Interviewer: The surface this binder covers belongs to the phage gp6-like head-tail connector protein from Oscillospiraceae, perhaps just one domain of it. Here are the two chains we start from.

Target sequence: MAELIDQAIAYARVEEDKEAVRPIFDAAENYIINAIEQKDKAENEKNPIFCLAVEMLFAHWYDNRGAVGETGTLPFGLQSLIAQLTYSTPSAAQEGTEGI

Starting binder sequence: SNEETLKKVYGALDSIEEIYKLAEEIHKKFPNNKDVKFLYQFAKEAKEQADIYREEVDSAKEVSDLLKLKILDAHDASKFVLAVLEKIAKELQ

Backbone model:
């Protein structure tokens, strides 16, 4: 039941209906997935650092959705989270490959 | 107002420092947990950045909108990190 979008909504204290903010959430999740090159959604959601990165980015874009052009940067520390996810995942290690 | 902005900004900077201290306490309890180690380092880097922002605020006649946003952004990130640290610590007890 506790989808990541529900957790992100709780952290960002979103008052709108979930479907109204789903595009922002989908964009945030896709950004992190593409940055870390890890497509396995279920595995990603087990990692608290991945969940934190998505929630942080979602909250950042949600808070700035009405301030177009004033914030062109990513939230503080997001690149550190991405680096941790990249170097701590099997795909970053290359030796832990399942796609031999 | 400028006075309200300064209160908010200094409050955020103080909170980042307090979060770092709380993160350190959690790290001391679980020094070998990989996620706790990383999130503690994250909180430490946020505190180091907050020290730099504090110098900028102290020396500025007025805090720019950009500087305010950067400080509040770092504060939000610190709060997220502490929430995750506390969740992990509770699960490890």
């Amino acid at each position: 039941m506790a989808e990541l979008i529900d957790q992100a909504i709780a952290y960002a204290r979103v008052e709108e209906d979930k479907e109204a903010v789903r595009p922002i959430f989908d964009a945030a999740e896709n950004y992190i997935i593409n940055a870390i090159e890890q497509k396995d959604k279920a595995e990603n959601e087990k990692n608290p650092i991945f969940c934190l990165a998505v929630e942080m980015l979602f909250a950042h874009w949600y808070d700035n959705r009405g301030a177009v052009g004033e914030t062109g940067t990513l939230p503080f520390g997001l690149q550190s989270l991405i680096a941790q996810l990249t170097y701590s995942t099997p795909s970053a290690a290359q030796e832990g490959t399942e796609g031999i | 107002s400028n006075e309200e902005t300064l209160k908010k900004v200094y409050g955020a900077l103080d909170s980042i420092e307090e979060i770092y201290k709380l993160a350190e306490e959690i790290h001391k309890k679980f020094p070998n947990n990989k996620d706790v180690k990383f999130l503690y380092q994250f909180a430490k880097e946020a505190k180091e950045q907050a020290d730099i922002y504090r110098e900028e605020v102290d020396s500025a006649k007025e805090v720019s909108d950009l500087l305010k946003l950067k400080i509040l952004d770092a504060h939000d990130a610190s709060k997220f990190v502490l929430a995750v640290l506390e969740k992990i610590a509770k699960e490890l007890q």

What does that surface look like?

Designer: It is a mostly greasy face with charges around it. The target's helices supply Ile49, Leu52, Met56 and Leu81, a loop adds Phe76 and Gly77, and Tyr11 lies alongside. Glu55, Asp63 and Arg13 bring charge. Two binder helices cover it. On helix 2, Phe38, Leu39 and Phe42 lie against Ile49, Leu81 and the Phe76 loop. On helix 3, Ala77 meets Met56 and Phe76, while Phe80 reaches Tyr11, Leu52, Met56 and Ala59. Every interface and every ranking here is computed from predicted structures; nothing has been measured, so whether any design really binds is unknown.

Interviewer: One candidate carries Leu39 to Ile on helix 2, with Leu69 to Met and Phe80 to Tyr on helix 3. How does it fare?

Designer: It ranks far lower, and the starting design remains the incumbent. The model no longer settles on a way to dock the binder, so the contacts of Leu39 with Ile49 and of Phe80 with its greasy neighbors can't be counted on. Leu69 had no steady contact to lose. With three replacements together, none can be singled out.

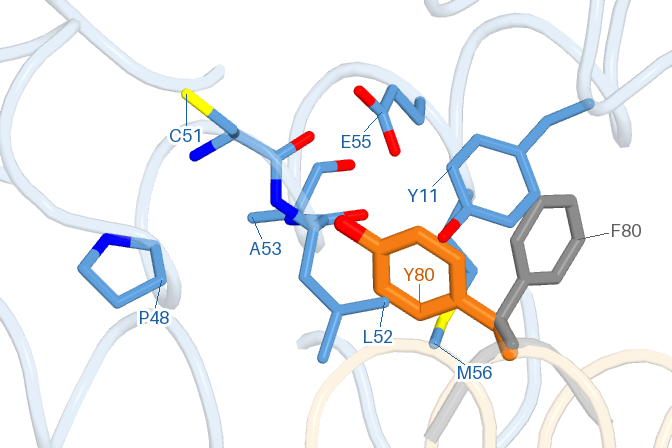
Phe80 to Tyr, with the old side chain gray, the new one orange and target residues blue, including Tyr11, Leu52 and Met56. These views use one predicted model apiece and draw its polar contacts as dashes; the description keeps to bonds found in a majority of the models.

Interviewer: Next, two replacements on helix 2: Asp35 to Glu and Phe38 to Lys.

Designer: The calculation strongly disfavors the pair, and the incumbent stays. Phe38 had been lying against the target's Ile49, Ser80, Leu81 and Gln84, and Asp35 only grazed Pro48 and Ile49. Neither new residue has a dependable placement. A likely factor is Lys38, which puts a charge where an aromatic ring had met Ile49 and Leu81.

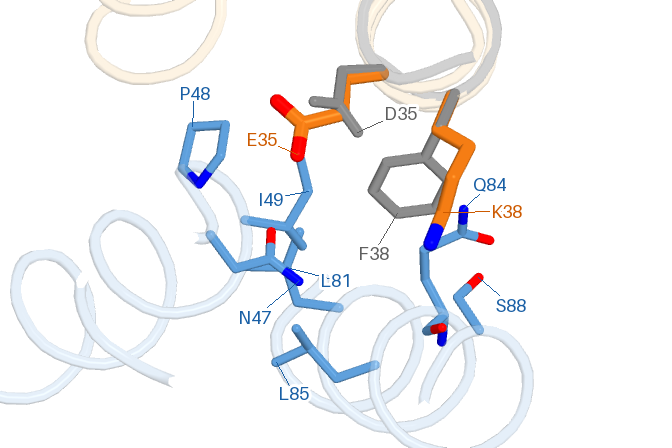
Asp35 to Glu and Phe38 to Lys, beside the target's Pro48, Ile49, Leu81 and Gln84.

Interviewer: And Phe42 to Ser with Glu45 to Tyr, both on helix 2, plus Lys87 to Ala on helix 3?

Designer: This is a much poorer predicted binder, so nothing carries forward. Phe42 had covered the target's Phe76, Gly77 and Leu81; Glu45 and Lys87 made only marginal contacts. No reliable docked arrangement survives. Ser is small and polar, so losing the ring may well hurt, though the other two changes could contribute.

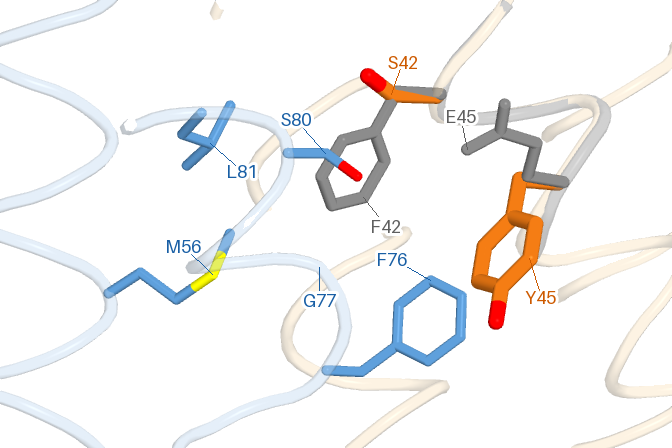
Phe42 to Ser and Glu45 to Tyr, near the target's Met56, Phe76, Gly77 and Leu81.

Interviewer: Now Asp35 to Ile, paired with Lys87 to His.

Designer: The modelled interaction gets far weaker, and the incumbent holds. Asp35 sits at the fringe by Pro48 and Ile49, and Lys87 is just within reach of Gln7. A greasy side chain beside Ile49 sounds reasonable, yet the docking becomes uncertain. The contacts don't explain why.

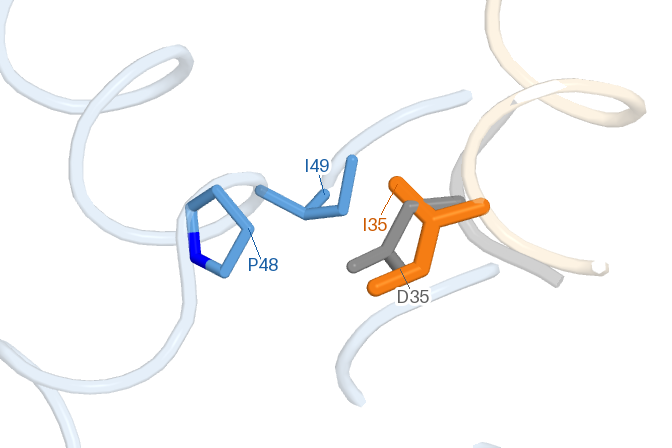
Asp35 to Ile, facing the target's Pro48 and Ile49.

Interviewer: What about Leu39 to Arg on helix 2 and Val81 to Met on helix 3?

Designer: Far lower in the ranking; the incumbent is unchanged. Leu39 had rested against the target's Ile49, and Val81 made slight contact with Leu52. Both relationships become unreliable in the model. Arg39 brings a positive charge to a greasy neighbor, a plausible part of the problem, but Val81 to Met isn't tested separately.

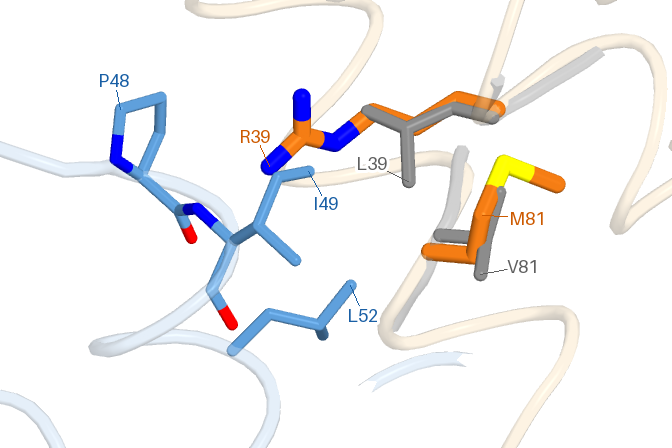
Leu39 to Arg and Val81 to Met, by the target's Pro48, Ile49 and Leu52.

Interviewer: Then Glu45 to Met on helix 2, together with Ala83 to Phe on helix 3.

Designer: It ranks lower, though this is not a collapse, and the incumbent stays. Met45 now rests on the target's Phe76, which Glu45 had only brushed, and Phe83 keeps Ala83's contact with Tyr11. Lys87 even gains a hydrogen bond to Gln7, while Phe38 loses Ser80. On contacts alone the drop is hard to explain: added greasy surface doesn't guarantee a better prediction.

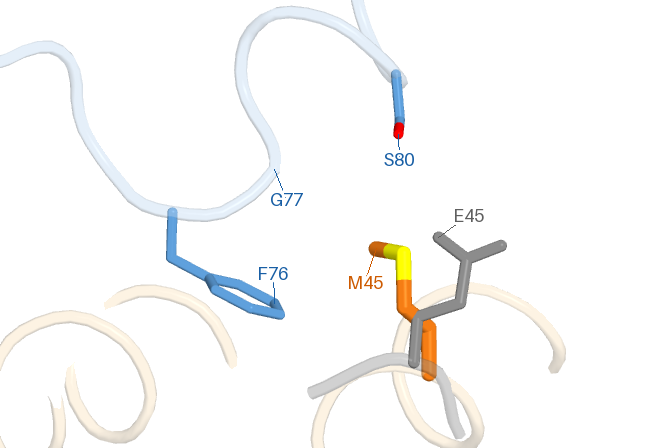
Glu45 to Met, close to the target's Phe76, Gly77 and Ser80.

Interviewer: Three at once: Phe42 to Trp on helix 2, with Ala77 to Asn and Val84 to Asn on helix 3.

Designer: The calculation disfavors this heavily, and the incumbent is kept. Before the change, Phe42 covered Phe76, Gly77 and Leu81, Ala77 touched Met56 and Phe76, and Val84 met Leu52. None of that can be placed with confidence afterward. Two polar Asn residues now face greasy target residues, which may contribute, as may Trp's extra bulk.

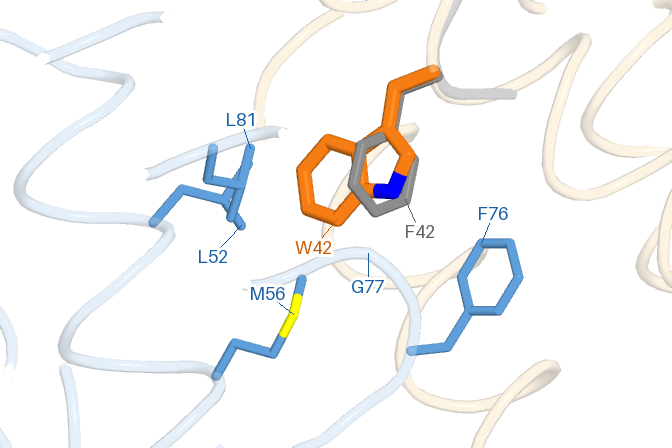
Phe42 to Trp, among the target's Leu52, Met56, Phe76, Gly77 and Leu81.

Interviewer: Asp35 to Asn on helix 2 and Leu69 to Arg on helix 3?

Designer: This one ranks higher and becomes the new incumbent. Asn35 settles against the target's Ile49, where Asp35 had made only glancing contact. Arg69, like Leu69, makes no steady contact. Elsewhere, Lys87 gains a hydrogen bond to Gln7 and Phe38 gives up Ser80. Shedding a negative charge beside Ile49 may help, but Ile35 was uncharged too and fared badly in company, so charge can't be the whole story. Nor can the gain be divided between the two replacements.

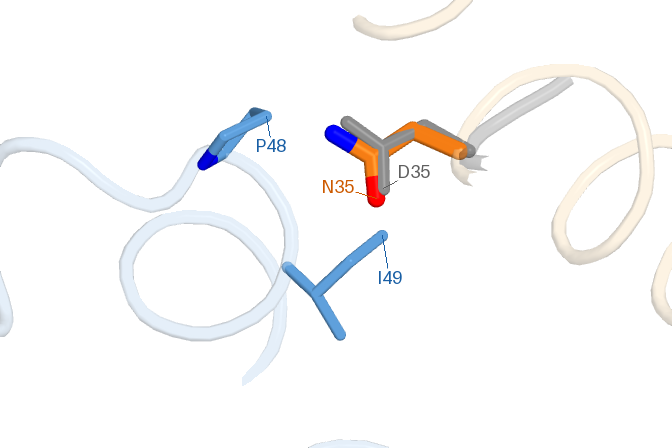
Asp35 to Asn, next to the target's Pro48 and Ile49.

Interviewer: Working from that incumbent, Phe38 to Ala and Phe80 to Ile.

Designer: A far poorer predicted binder; the incumbent with Asn35 and Arg69 stands. Phe38 had been touching Ile49, Leu81 and Gln84, and Phe80 was meeting Tyr11, Leu52, Glu55, Met56 and Ala59. Now the docking is unresolved. Ala38 offers much less surface than Phe, a probable cost, but both helices changed at once.

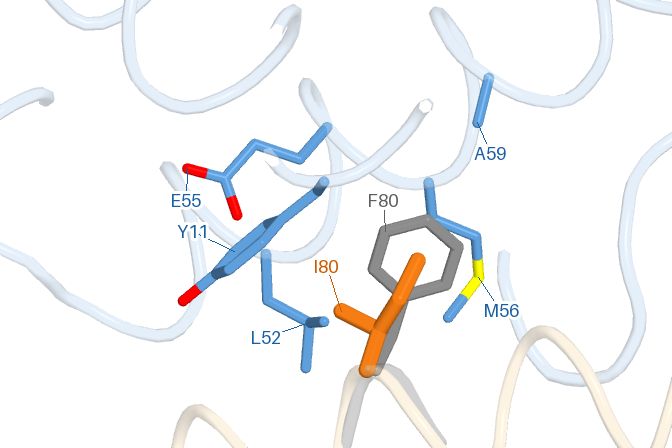
Phe80 to Ile, surrounded by the target's Tyr11, Leu52, Glu55, Met56 and Ala59.

Interviewer: Two on helix 2: Asn35 to Lys and Leu39 to Ile.

Designer: The predicted interaction weakens greatly, and the incumbent keeps its place. Asn35 and Leu39 had both rested against the target's Ile49, and neither contact can be trusted in the new model. Lys35 puts a positive charge beside that greasy residue, which may be unfavorable. The part played by Ile39 remains unseparated.

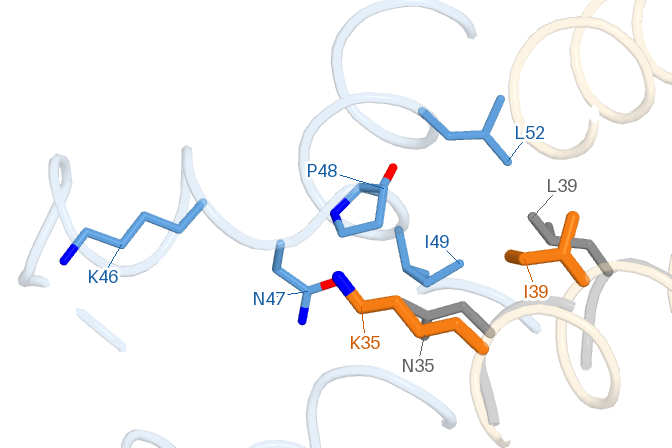
Asn35 to Lys and Leu39 to Ile, near the target's Pro48, Ile49 and Leu52.

Interviewer: How about Phe42 to Leu with Phe80 to Met, one on each helix?

Designer: It ranks lower, by a moderate rather than drastic margin, so both Phe residues remain. Leu42 keeps Leu81 but loses Phe76 and Gly77. Met80 keeps most of its neighbors but drops Ala59. Asp73 and Ala74 also lose Phe76, and Lys87 loses its hydrogen bond to Gln7. The smaller, non-aromatic Leu42 plausibly covers the loop less well.

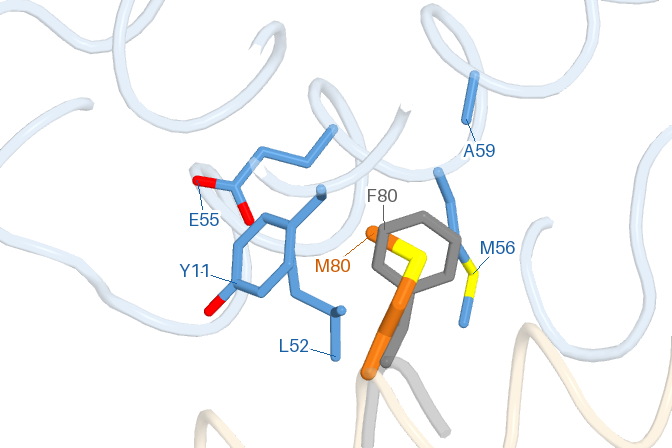
Phe80 to Met, with the target's Tyr11, Leu52, Glu55, Met56 and Ala59.

Interviewer: Phe38 to Asn and Phe42 to Trp on helix 2, plus Ala77 to Trp on helix 3.

Designer: Far lower, with no change of incumbent. The starting residues here touch Ile49, Leu81, Gln84, Phe76, Gly77 and Met56 between them, and the model can no longer place their substitutes reliably. Asn38 is polar against a largely greasy patch, and Trp77 is far bulkier than Ala. Either could do harm; the candidate can't say which does.

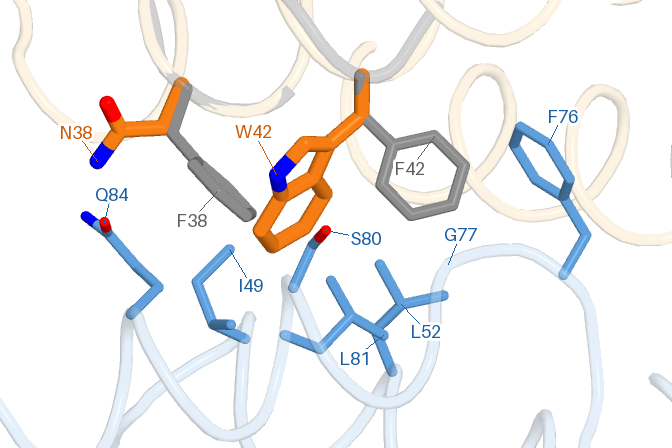
Phe38 to Asn and Phe42 to Trp, over the target's Ile49, Phe76, Leu81 and Gln84.

Interviewer: Phe38 to Trp, then, alongside Ala77 to Ser.

Designer: The calculation disfavors it strongly, even though the binder still docks with visible contacts. Trp38 reaches Ser80, Leu81 and Gln84 and hydrogen-bonds to Gln84, but loses Ile49. Ser77 keeps Met56 and Phe76 and adds a hydrogen bond to the backbone of Phe76. Those gains don't rescue the ranking, and the contacts don't account for so large a fall. The incumbent remains.

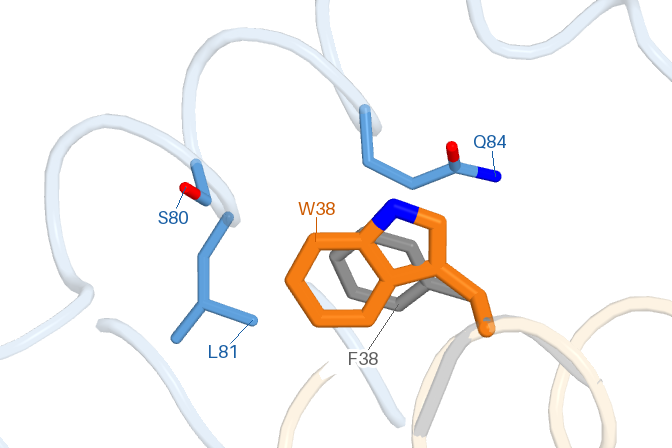
Phe38 to Trp, beside the target's Ser80, Leu81 and Gln84.

Interviewer: On helix 3, Ala77 to Val and Phe80 to Ile.

Designer: Much lower again, so Ala77 and Phe80 are retained. Ala77 had been nestled by the target's Met56 and Phe76, with Phe80 one turn along the helix. The predicted docking loses its certainty. Val is only modestly larger than Ala, but that may be enough to crowd this spot; the companion replacement prevents a firm reading.

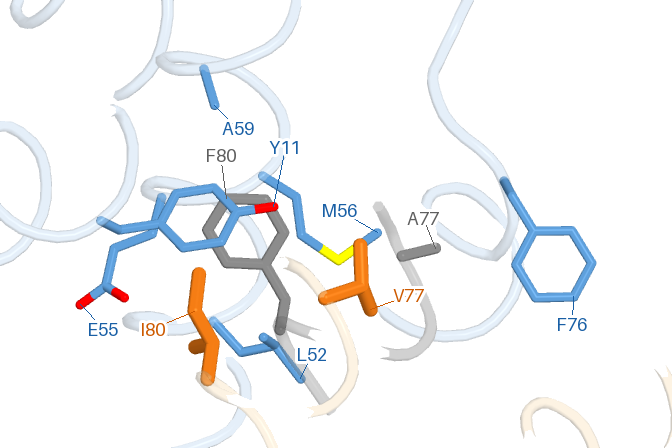
Ala77 to Val and Phe80 to Ile, near the target's Leu52, Met56, Ala59 and Phe76.

Interviewer: Lys34 to Gln on helix 2, with Phe80 to Met and Val84 to Ile on helix 3?

Designer: A far poorer predicted binder, and the incumbent persists. Lys34 had only skimmed Gln84 and Ser88, while Phe80 and Val84 both touched Leu52. Met and Ile are still greasy, yet no dependable arrangement emerges. The contacts leave the cause open.

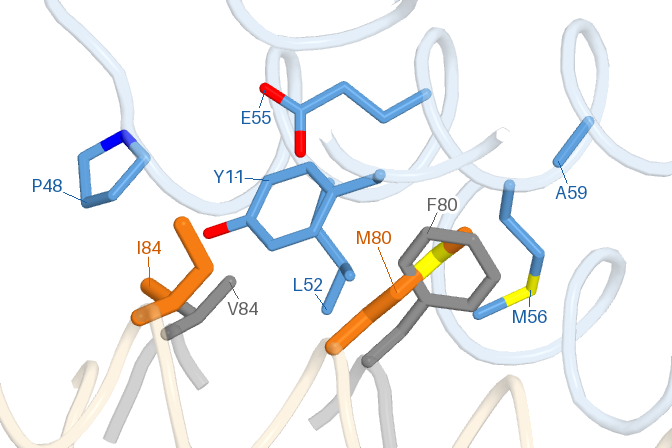
Phe80 to Met and Val84 to Ile, by the target's Tyr11, Pro48, Leu52 and Met56.

Interviewer: Ala77 to Lys and Ala83 to Gly, both on helix 3.

Designer: The modelled interaction becomes far weaker, leaving the incumbent in place. Ala77 had met Met56 and Phe76; Ala83 had met Tyr11. Neither contact is dependable now. A long, charged Lys77 is a poor match for that tight greasy spot, which probably matters, though Gly83 also removes a small contact.

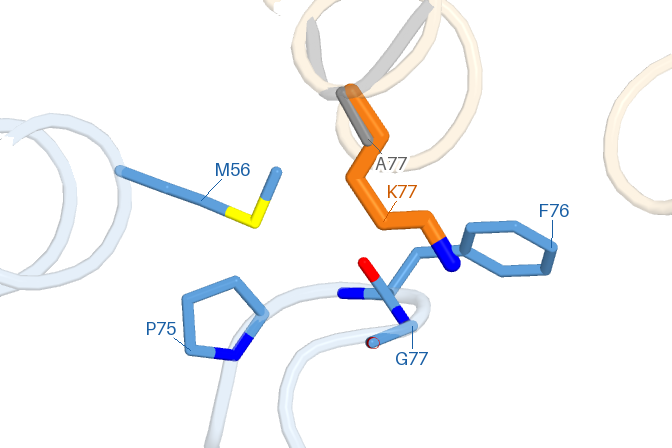
Ala77 to Lys, beside the target's Met56, Pro75, Phe76 and Gly77.

Interviewer: Three on helix 2: Lys34 to Gln, Leu39 to Ile and Glu45 to Gln.

Designer: It falls far down the ranking, and none is adopted. Leu39 had touched Ile49; Lys34 and Glu45 made only light contacts, with Gln84 and Ser88 and with Phe76. The model loses its hold on the docked arrangement. Two charges disappear and Leu39 changes shape, but nothing here separates their effects.

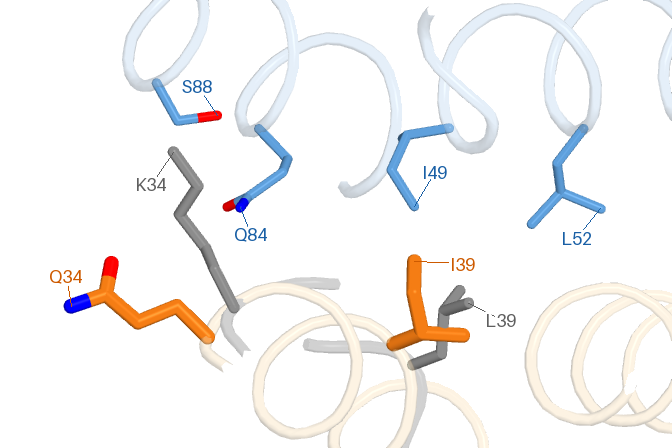
Lys34 to Gln and Leu39 to Ile, near the target's Ile49, Leu52, Gln84 and Ser88.

Interviewer: Lys61 to Glu in a loop, with Phe80 to Lys and Val84 to Glu on helix 3.

Designer: This candidate ranks far higher and becomes the incumbent. Lys80 gives up most of Phe80's greasy contacts but keeps Leu52 and forms a salt bridge with the target's Glu55. Glu84 moves from Leu52 to Ile49, and residue 61 still has no steady contact. The binder also shifts: Lys34 and Asn35 now meet Tyr87, Asn35 hydrogen-bonds to Gln84, and Phe38 leaves Ile49 and Leu81. Opposite charges at Lys80 and Glu55 plausibly help, but the three replacements and the shift can't be untangled.

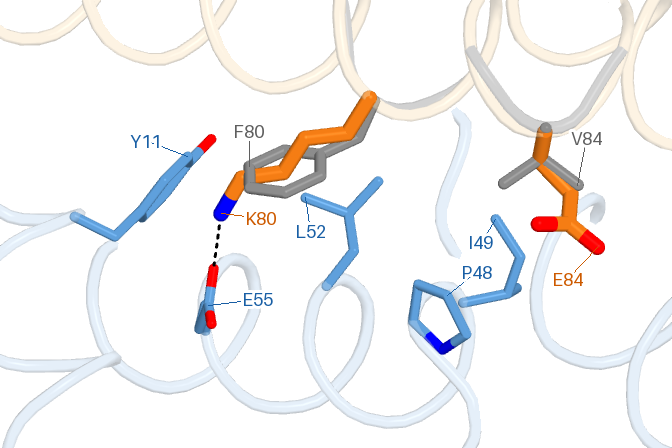
Phe80 to Lys and Val84 to Glu, with the target's Tyr11, Ile49, Leu52 and Glu55.

Interviewer: From there, Phe38 to Ala and Phe42 to Tyr on helix 2, and Ile88 to Leu on helix 3.

Designer: The calculation disfavors it by a wide margin, so the incumbent survives. Ala38 still touches Gln84 and Tyr87 but loses Ala83. Tyr42 retains all of Phe42's contacts, and residue 88 has none before or after. Ala46 also loses Phe76, and Ala77 loses Tyr11. The smaller Ala38 likely covers less surface, but the visible losses seem modest for such a drop.

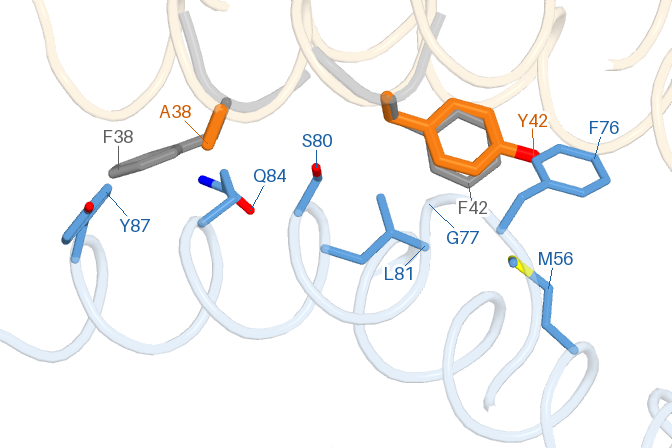
Phe38 to Ala and Phe42 to Tyr, around the target's Met56, Phe76, Leu81, Gln84 and Tyr87.

Interviewer: That is the last candidate. Which design stands at the end?

Designer: The one with Lys61 to Glu, Phe80 to Lys and Val84 to Glu, built on Asp35 to Asn and Leu69 to Arg. It ranks far above the starting design, and its predicted docking is confident.

Final binder sequence: SNEETLKKVYGALDSIEEIYKLAEEIHKKFPNNKNVKFLYQFAKEAKEQADIYREEVDSAEEVSDLLKRKILDAHDASKKVLAELEKIAKELQ

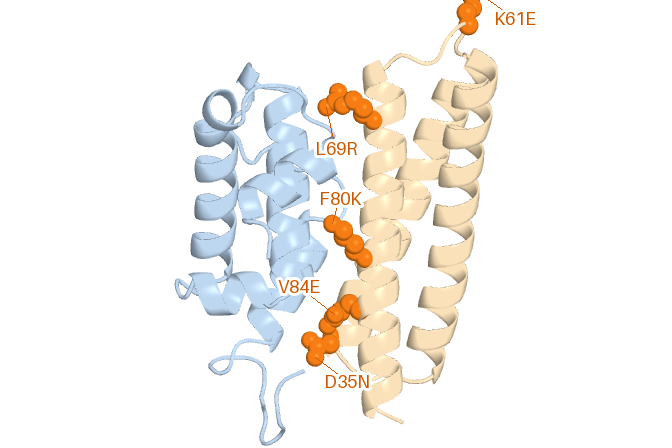
The whole final complex, target pale blue and binder pale orange, with side chains that differ from the start as orange spheres.

Interviewer: So what does this target want from a binder?

Designer: The predictions favor a greasy helix 2 with well-placed charge on helix 3. Phe at 38 and 42 is the safest choice: every alternative tried at either position ranks lower, though always with companions. In the final model, Phe38 covers Ala83, Gln84 and Tyr87, while Phe42 covers Met56, Phe76, Gly77 and Leu81. Leu39 is also best left alone; Ile and Arg both appear only in losing candidates.

Position 77 favors small, nonpolar Ala. Larger, polar and charged substitutes all accompany large drops, including Ser, which keeps the contacts.

The charges seem to work when they find partners. In the final model, Lys80 pairs with Glu55, Arg69 with Asp63, and Asp73 and Asp76 with Arg13. Asn35 and Glu45 add hydrogen bonds, Asn35 to Gln84 and Glu45 to Ser80 and the backbone of Gly77. The two acids at 73 and 76 were never varied, so their value is inferred from contacts alone.

What to avoid, on these predictions, is charge at 38, 39 or 77, bulk at 77, and the assumption that more contacts mean a better ranking. Position 80 calls for particular caution: Tyr, Ile and Met fare worse than Phe in the earlier arrangement, while Lys appears in the best design only alongside other replacements and a shifted binder. Lys80 and Glu84 are therefore best treated as part of that combination, not as proven improvements on their own.